A patch of leucine, isoleucine, valine and proline offers few charges or hydrogen bonds to steer a partner into place, so a binder has to fit its shape while remaining a folded, soluble protein. That is the problem at this largely nonpolar site on an SRPBCC family protein from Actinomycetota. Nothing here comes from a binding experiment: the structures and outcomes are all computed.

Target sequence: MATFSSRNQSTAVVPAKREAIWAVLSDPAALAGLTPLVKKITADGDLWCWQLGGISALGVSVSPSFTERMTFTEPERIDFEPDPPFGPNQRTGAEGTYELSDAPDGATKLAIDITIRVELPLPRVARRPVEKVMASTMAKTGDRFARNLYKKLGLEAAWVPADASD

The starting minibinder, 73 residues long: DDDDFDSPEDREFFERFKALVERLREARKRGEDEEAPAFFFEALLYFASKPPSRKLAEKLAAELVDVLFEFAQ

Backbone model:
């Protein structure tokens, strides 16, 4: 057994008030809709069970899932960590933060910091390629999160370079 | 060697996994493999959520390591 991890950090200035962004991030259904990898989030109080897309191509009917303890400090910060803790009782877990602070002109600085850990029966020589797959998936998921957040908030690019497209 | 699985279900899972890997290899030859990282990540999450038997784990580890190095290059 070995532990594999990947951390992704991002910061953006979103042209929306903190409260509007908060309403999206603190709603399980809305939050699940931002991340294409996530099938659904079921909340039982502060315990949110994240169900990921299944591996139906392999003929398995069970979707991977993990449970996170969410801590909400409205409208500034969401903390999350595995519960049960990462280890023998939960071999996949995410931990991190969403942080919202004021920016000029009624905008919000949104800072996201997520570390994903998995424990796998794979040799340590597989660390580099496994963590590269994790990092690539997190980056693609982050790009889709940003796009979907803007759509959910009714935002479009205020500026588009003449030689670029959305 | 053909009978080194602990169950028919484990053998069937391994054969399906190999078939998926071959489909991804064929898609890569056509330049259509941009979803390959997501498929591998989902497979990794499945292994973490449902630990396989020792024999299945050994076979999956060997195959998965080779494929991950191939696709990471």
């Amino acid at each position: 057994m070995a532990t594999f991890s990947s951390r992704n950090q991002s910061t953006a200035v979103v042209p929306a008030k903190r409260e509007a962004i908060w309403a999206v991030l603190s709603d399980p259904a809305a939050l699940a809709g931002l991340t294409p990898l996530v099938k659904k989030i079921t909340a039982d109080g502060d315990l949110w069970c994240w169900q990921l897309g299944g591996i139906s191509a392999l003929g398995v009917s069970v979707s991977p899932s993990f449970t996170e303890r969410m801590t909400f400090t409205e409208p500034e910060r969401i903390d999350f960590e595995p519960d049960p803790p990462f280890g023998p009782n939960q071999r996949t877990g995410a931990e991190g933060t969403y942080e919202l602070s004021d920016a000029p002109d009624g905008a919000t600085k949104l800072a996201i910091d997520i570390t994903i850990r998995v424990e796998l029966p794979l040799p340590r020589v597989a660390r580099r390629p496994v963590e590269k797959v994790m990092a690539s998936t997190m980056a693609k998921t982050g790009d889709r999160f940003a796009r979907n957040l803007y759509k959910k908030l009714g935002l479009e690019a205020a500026w588009v370079p003449a030689d670029a497209s959305d | 060697d053909d009978d080194d699985f602990d169950s028919p279900e484990d053998r069937e899972f391994f054969e399906r996994f190999k078939a998926l890997v071959e489909r991804l290899r064929e898609a890569r030859k056509r330049g259509e493999d941009e979803e390959a990282p997501a498929f591998f990540f989902e497979a990794l999450l499945y292994f973490a959520s449902k630990p396989p038997s020792r024999k299945l784990a050994e076979k999956l580890a060997a195959e998965l390591v080779d494929v991950l190095f191939e696709f990471a290059q």

The binder's first helix lies against the target around L58, its second runs across the middle of the site, and its third meets the target's stretch from P121 to K132. Each candidate makes one replacement in the baseline, the best binder so far.

The first candidate is F13Y in helix 1, where the phenylalanine rests on target L58 and V60. Computed binding holds steady, and F13 stays. Tyrosine touches the same residues, so its hydroxyl seems to add little; elsewhere, binder L45 loses contact with target P64.

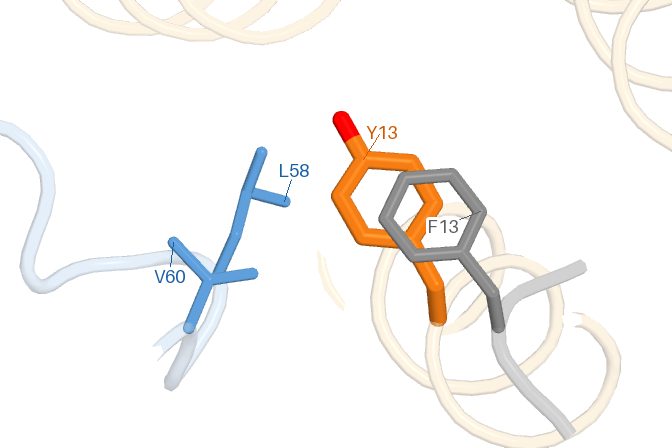
F13Y beside target L58 and V60, with the old side chain gray, the new one orange and target residues blue. These views use one predicted model apiece and draw its polar contacts as dashes; a bond that most other predictions lack is treated as absent in the text.

R16I replaces a helix 1 arginine that only grazes target L58 and G59. The candidate ranks level with the baseline and is set aside. Isoleucine just brushes target V60. Helix 2 gains contacts with target I55 and L52 while binder F13 and F17 lose theirs, changes that may cancel out.

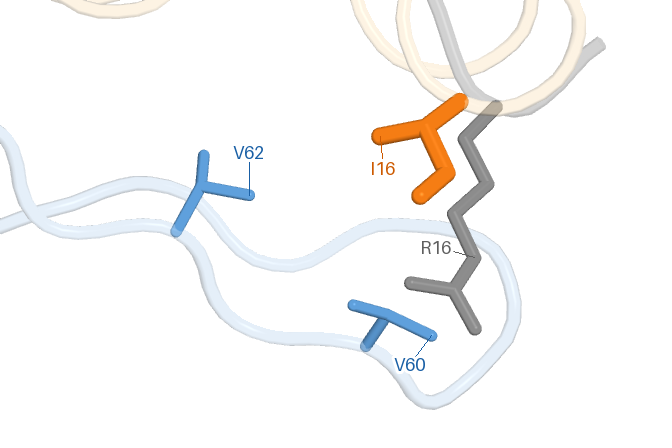
R16I near target V60 and V62, with the old binder overlaid on the new pose.

In helix 3, A61D puts a charge where alanine skims target P121 and L122. The ranking hardly moves, so alanine remains. Aspartate skims those residues and target P123, probably staying wet enough at this edge to make its charge harmless.

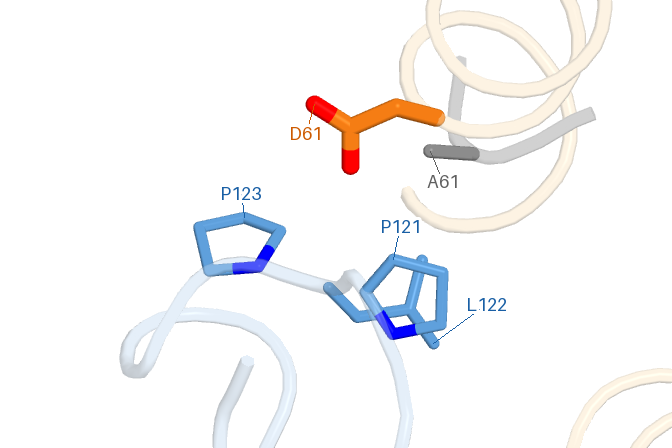
A61D alongside target P121, L122 and P123.

Y46G removes a helix 2 ring that lies on target V60. Computed binding goes down, and the tyrosine is retained. No reliable bound arrangement emerges, so there are no new contacts to read. Glycine offers nothing to pack and tends to loosen helices, and either could be responsible.

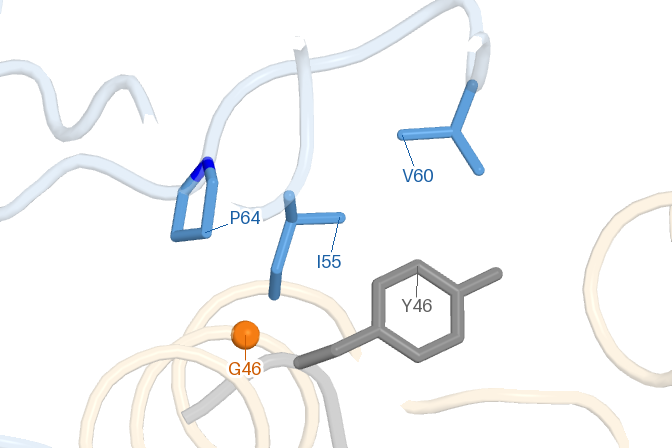
Y46G with target I55, V60 and P64.

A43M lengthens a helix 2 residue that has no consistent contact with the target. It is expected neither to help nor to hurt, and is not carried forward. Methionine does reach target I55 and L58, a reminder that added contact need not improve a design.

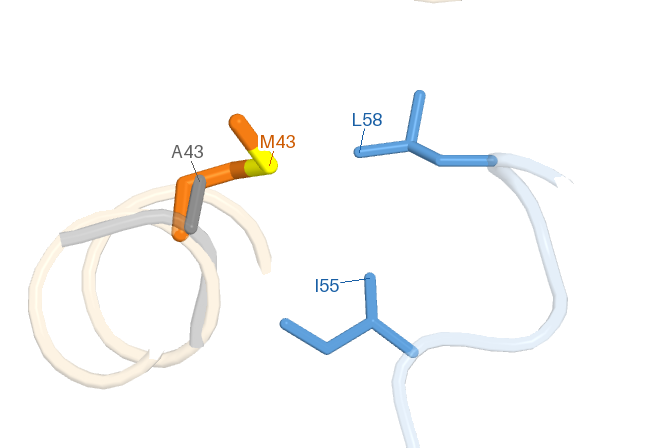
A43M next to target I55 and L58.

Also in helix 2, L45Y puts a ring in place of a leucine that sits against target L52 and P64. This candidate is inferior by the score and is dropped. Its placement on the target is uncertain, but a rigid ring with a polar tip plausibly fits this nonpolar space poorly.

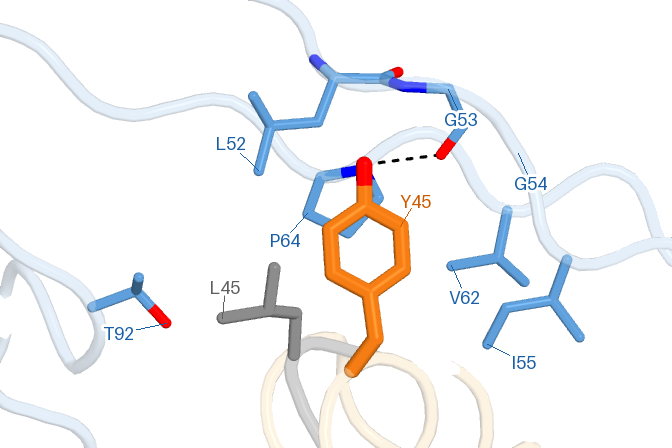
L45Y among target L52, I55, V62, P64 and T92.

E42L replaces a helix 2 glutamate that leans on target I55. Computed binding goes up, and L42 enters the baseline. Leucine keeps that contact and adds target L37 and L52, probably suiting these oily neighbors better than a carboxylate that must shed water to approach them. Nearby, binder E35 gains a salt bridge to target R144, while binder F41 slips off target L37.

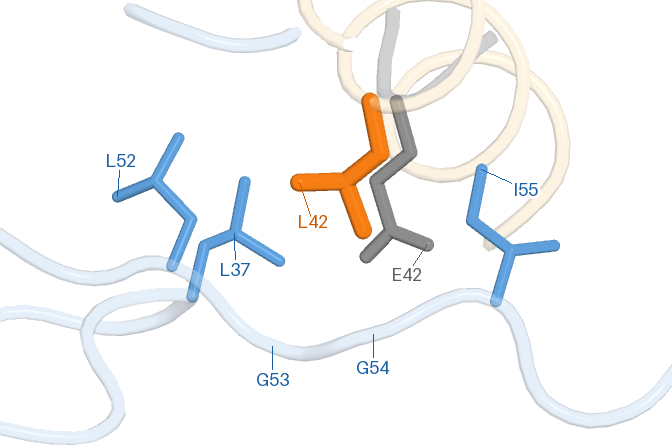
E42L with target L37, L52 and I55.

L45M acts on the leucine that now touches target L52, P64 and T92. The candidate ranks better and becomes the baseline. Methionine preserves these contacts and extends to target F66. Its flexible, unbranched chain may adapt to a space that tyrosine's ring could not.

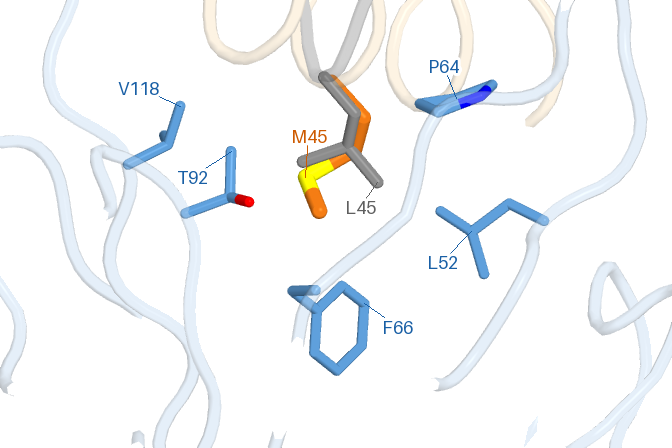
L45M amid target L52, P64, F66, T92 and V118.

Back in helix 1, F17N exchanges a ring resting on target L58 for a small amide. Computed binding goes down sharply, so F17 stays. Asparagine makes no lasting contact with the target. The drop is large for the contact lost, which suggests that the ring may also support the binder's own helices.

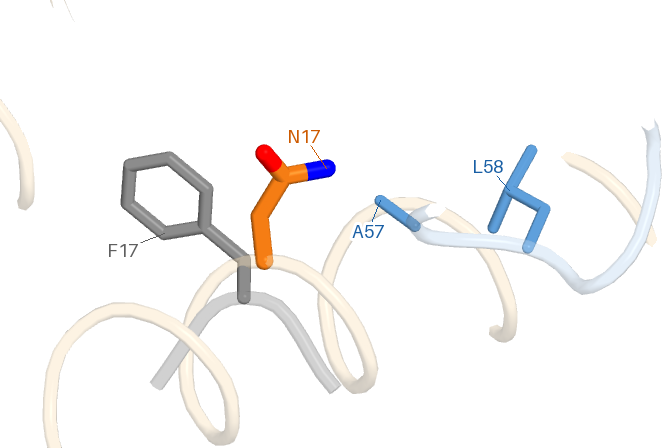
F17N near target A57 and L58.

F41S shrinks a helix 2 side chain nestled among target L37, I116, M134 and T137. The replacement is expected to hurt and is rejected. Serine touches only T137, to which it forms a hydrogen bond. That bond apparently cannot repay the loss of broad nonpolar packing.

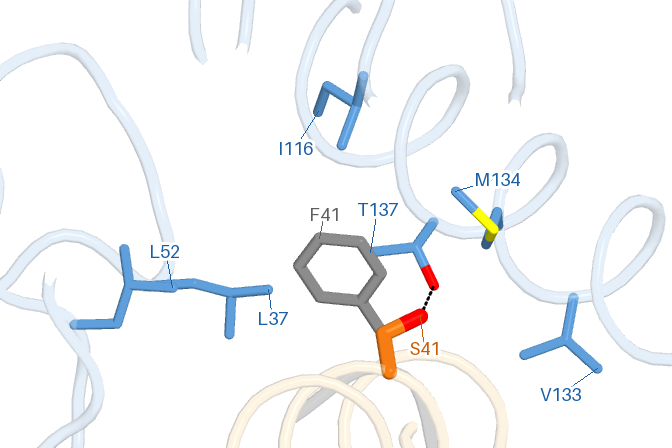
F41S with target L37, I116, M134 and T137.

F41Q puts a longer polar side chain in place of the same ring, with the same target neighbors. It ranks worse than the baseline, which keeps F41. Glutamine reaches target M134 and T137 but misses L37 and I116, so length alone seems a poor substitute for an aromatic face.

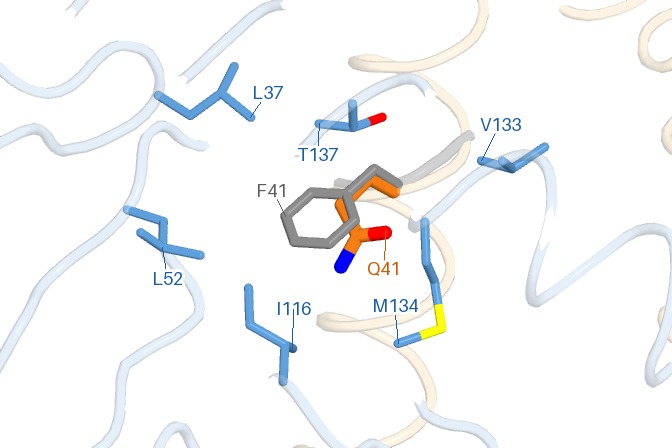
F41Q with target L37, I116, M134 and T137.

K50L changes a lysine in the loop after helix 2 that has no regular partner on the target. The candidate is superior by the score, and L50 is carried forward. Leucine has no regular partner either. However, binder F47 now settles on target L120, P121 and L122, while binder F41 loses target I116 and binder M45 loses target F66. The effect may be an indirect shift in how the helix sits, though the contacts leave the cause open.

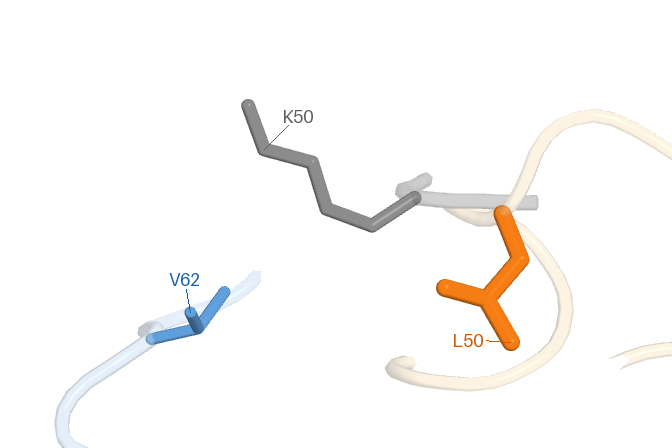
K50L shown with target V62.

F47L trims the helix 2 ring that now lies on target L120, P121 and L122. Computed binding goes up, making this the baseline. Leucine holds the same partners, binder P52 picks up target R91, and binder L68 and A72 leave target P129. A smaller side chain may let the binder seat itself differently without giving up this patch.

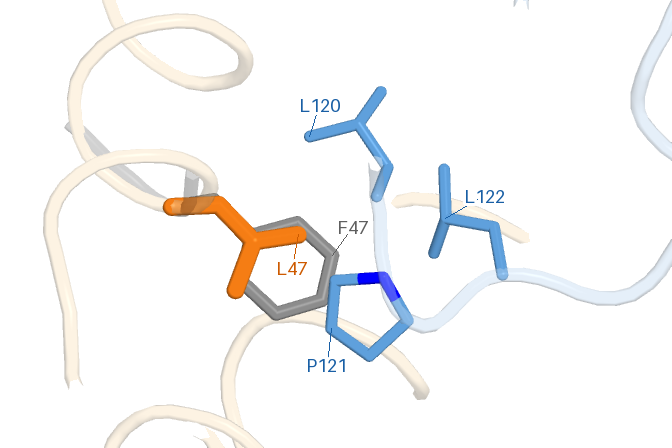
F47L against target L120, P121 and L122.

F41Y adds a hydroxyl to the ring that currently contacts target L37, M134 and T137. The two designs rank about equally, and phenylalanine stays. Tyrosine keeps all of these contacts, although binder L68 loses target V130. Together with serine and glutamine, this suggests that the large ring is what matters here.

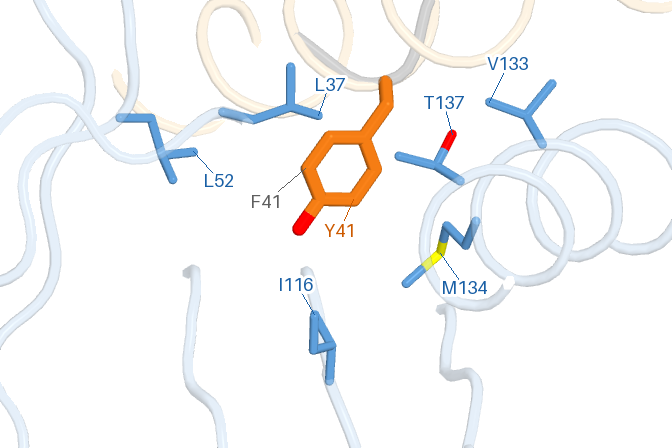
F41Y among target L37, M134, T137 and their neighbors.

In helix 3, F69W enlarges a ring that covers target V125, A126 and P129. Computed binding is essentially unchanged, and the baseline stands. Tryptophan retains only P129, while binder L44 gains target V130 and binder L68 regains target P129, perhaps balancing the loss.

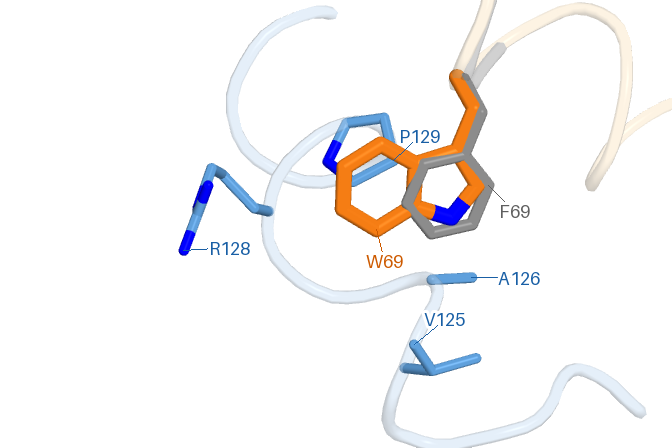
F69W beside target V125, A126, R128 and P129.

V65I adds a carbon to a helix 3 valine that rests on target P123. The result is a near tie, so valine remains. Isoleucine also reaches target L122, but binder L68 comes away from target V130, which may offset the extra packing.

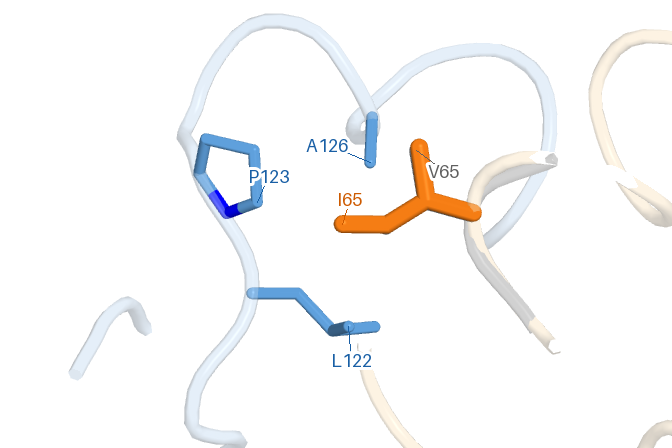
V65I next to target L122, P123 and A126.

The best design overall combines E42L, L45M, F47L and K50L. It ranks far better than the start, and its interface is predicted with confidence.

Final sequence: DDDDFDSPEDREFFERFKALVERLREARKRGEDEEAPAFFFLALMYLASLPPSRKLAEKLAAELVDVLFEFAQ

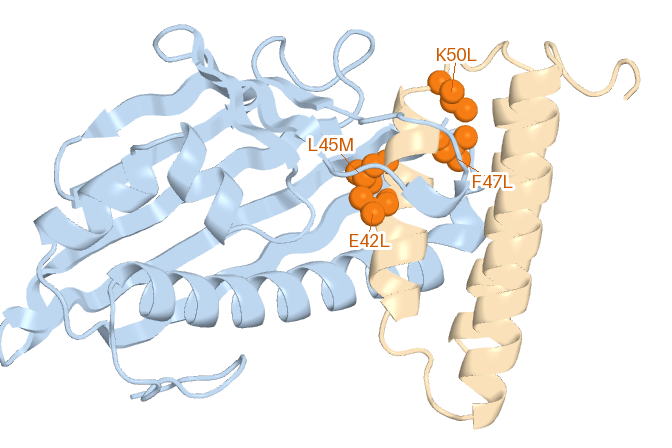
The final complex, with the target pale blue, the binder pale orange and side chains that differ from the start as orange spheres.

For this target, the predictions favor a nonpolar face on binder helix 2, with each side chain sized to its spot. Position 41 does best with an aromatic ring against target L37, M134 and T137. Position 42 prefers leucine to glutamate beside target L37 and I55, and position 45 prefers flexible methionine among target L52, P64 and V118. Tyrosine is worth keeping at 46, while leucine suits both position 47, against target L120 to L122, and loop position 50, despite having no steady target contact there.

On the flanks, the predictions favor keeping binder F17, even though F13, R16 and L20 are the binder residues holding target L58 in the final model. Binder V65, L68 and F69 cover the target between P123 and V130, and larger side chains at 65 or 69 bring no computed gain. The replacements to avoid are asparagine at 17, serine or glutamine at 41, tyrosine at 45 and glycine at 46.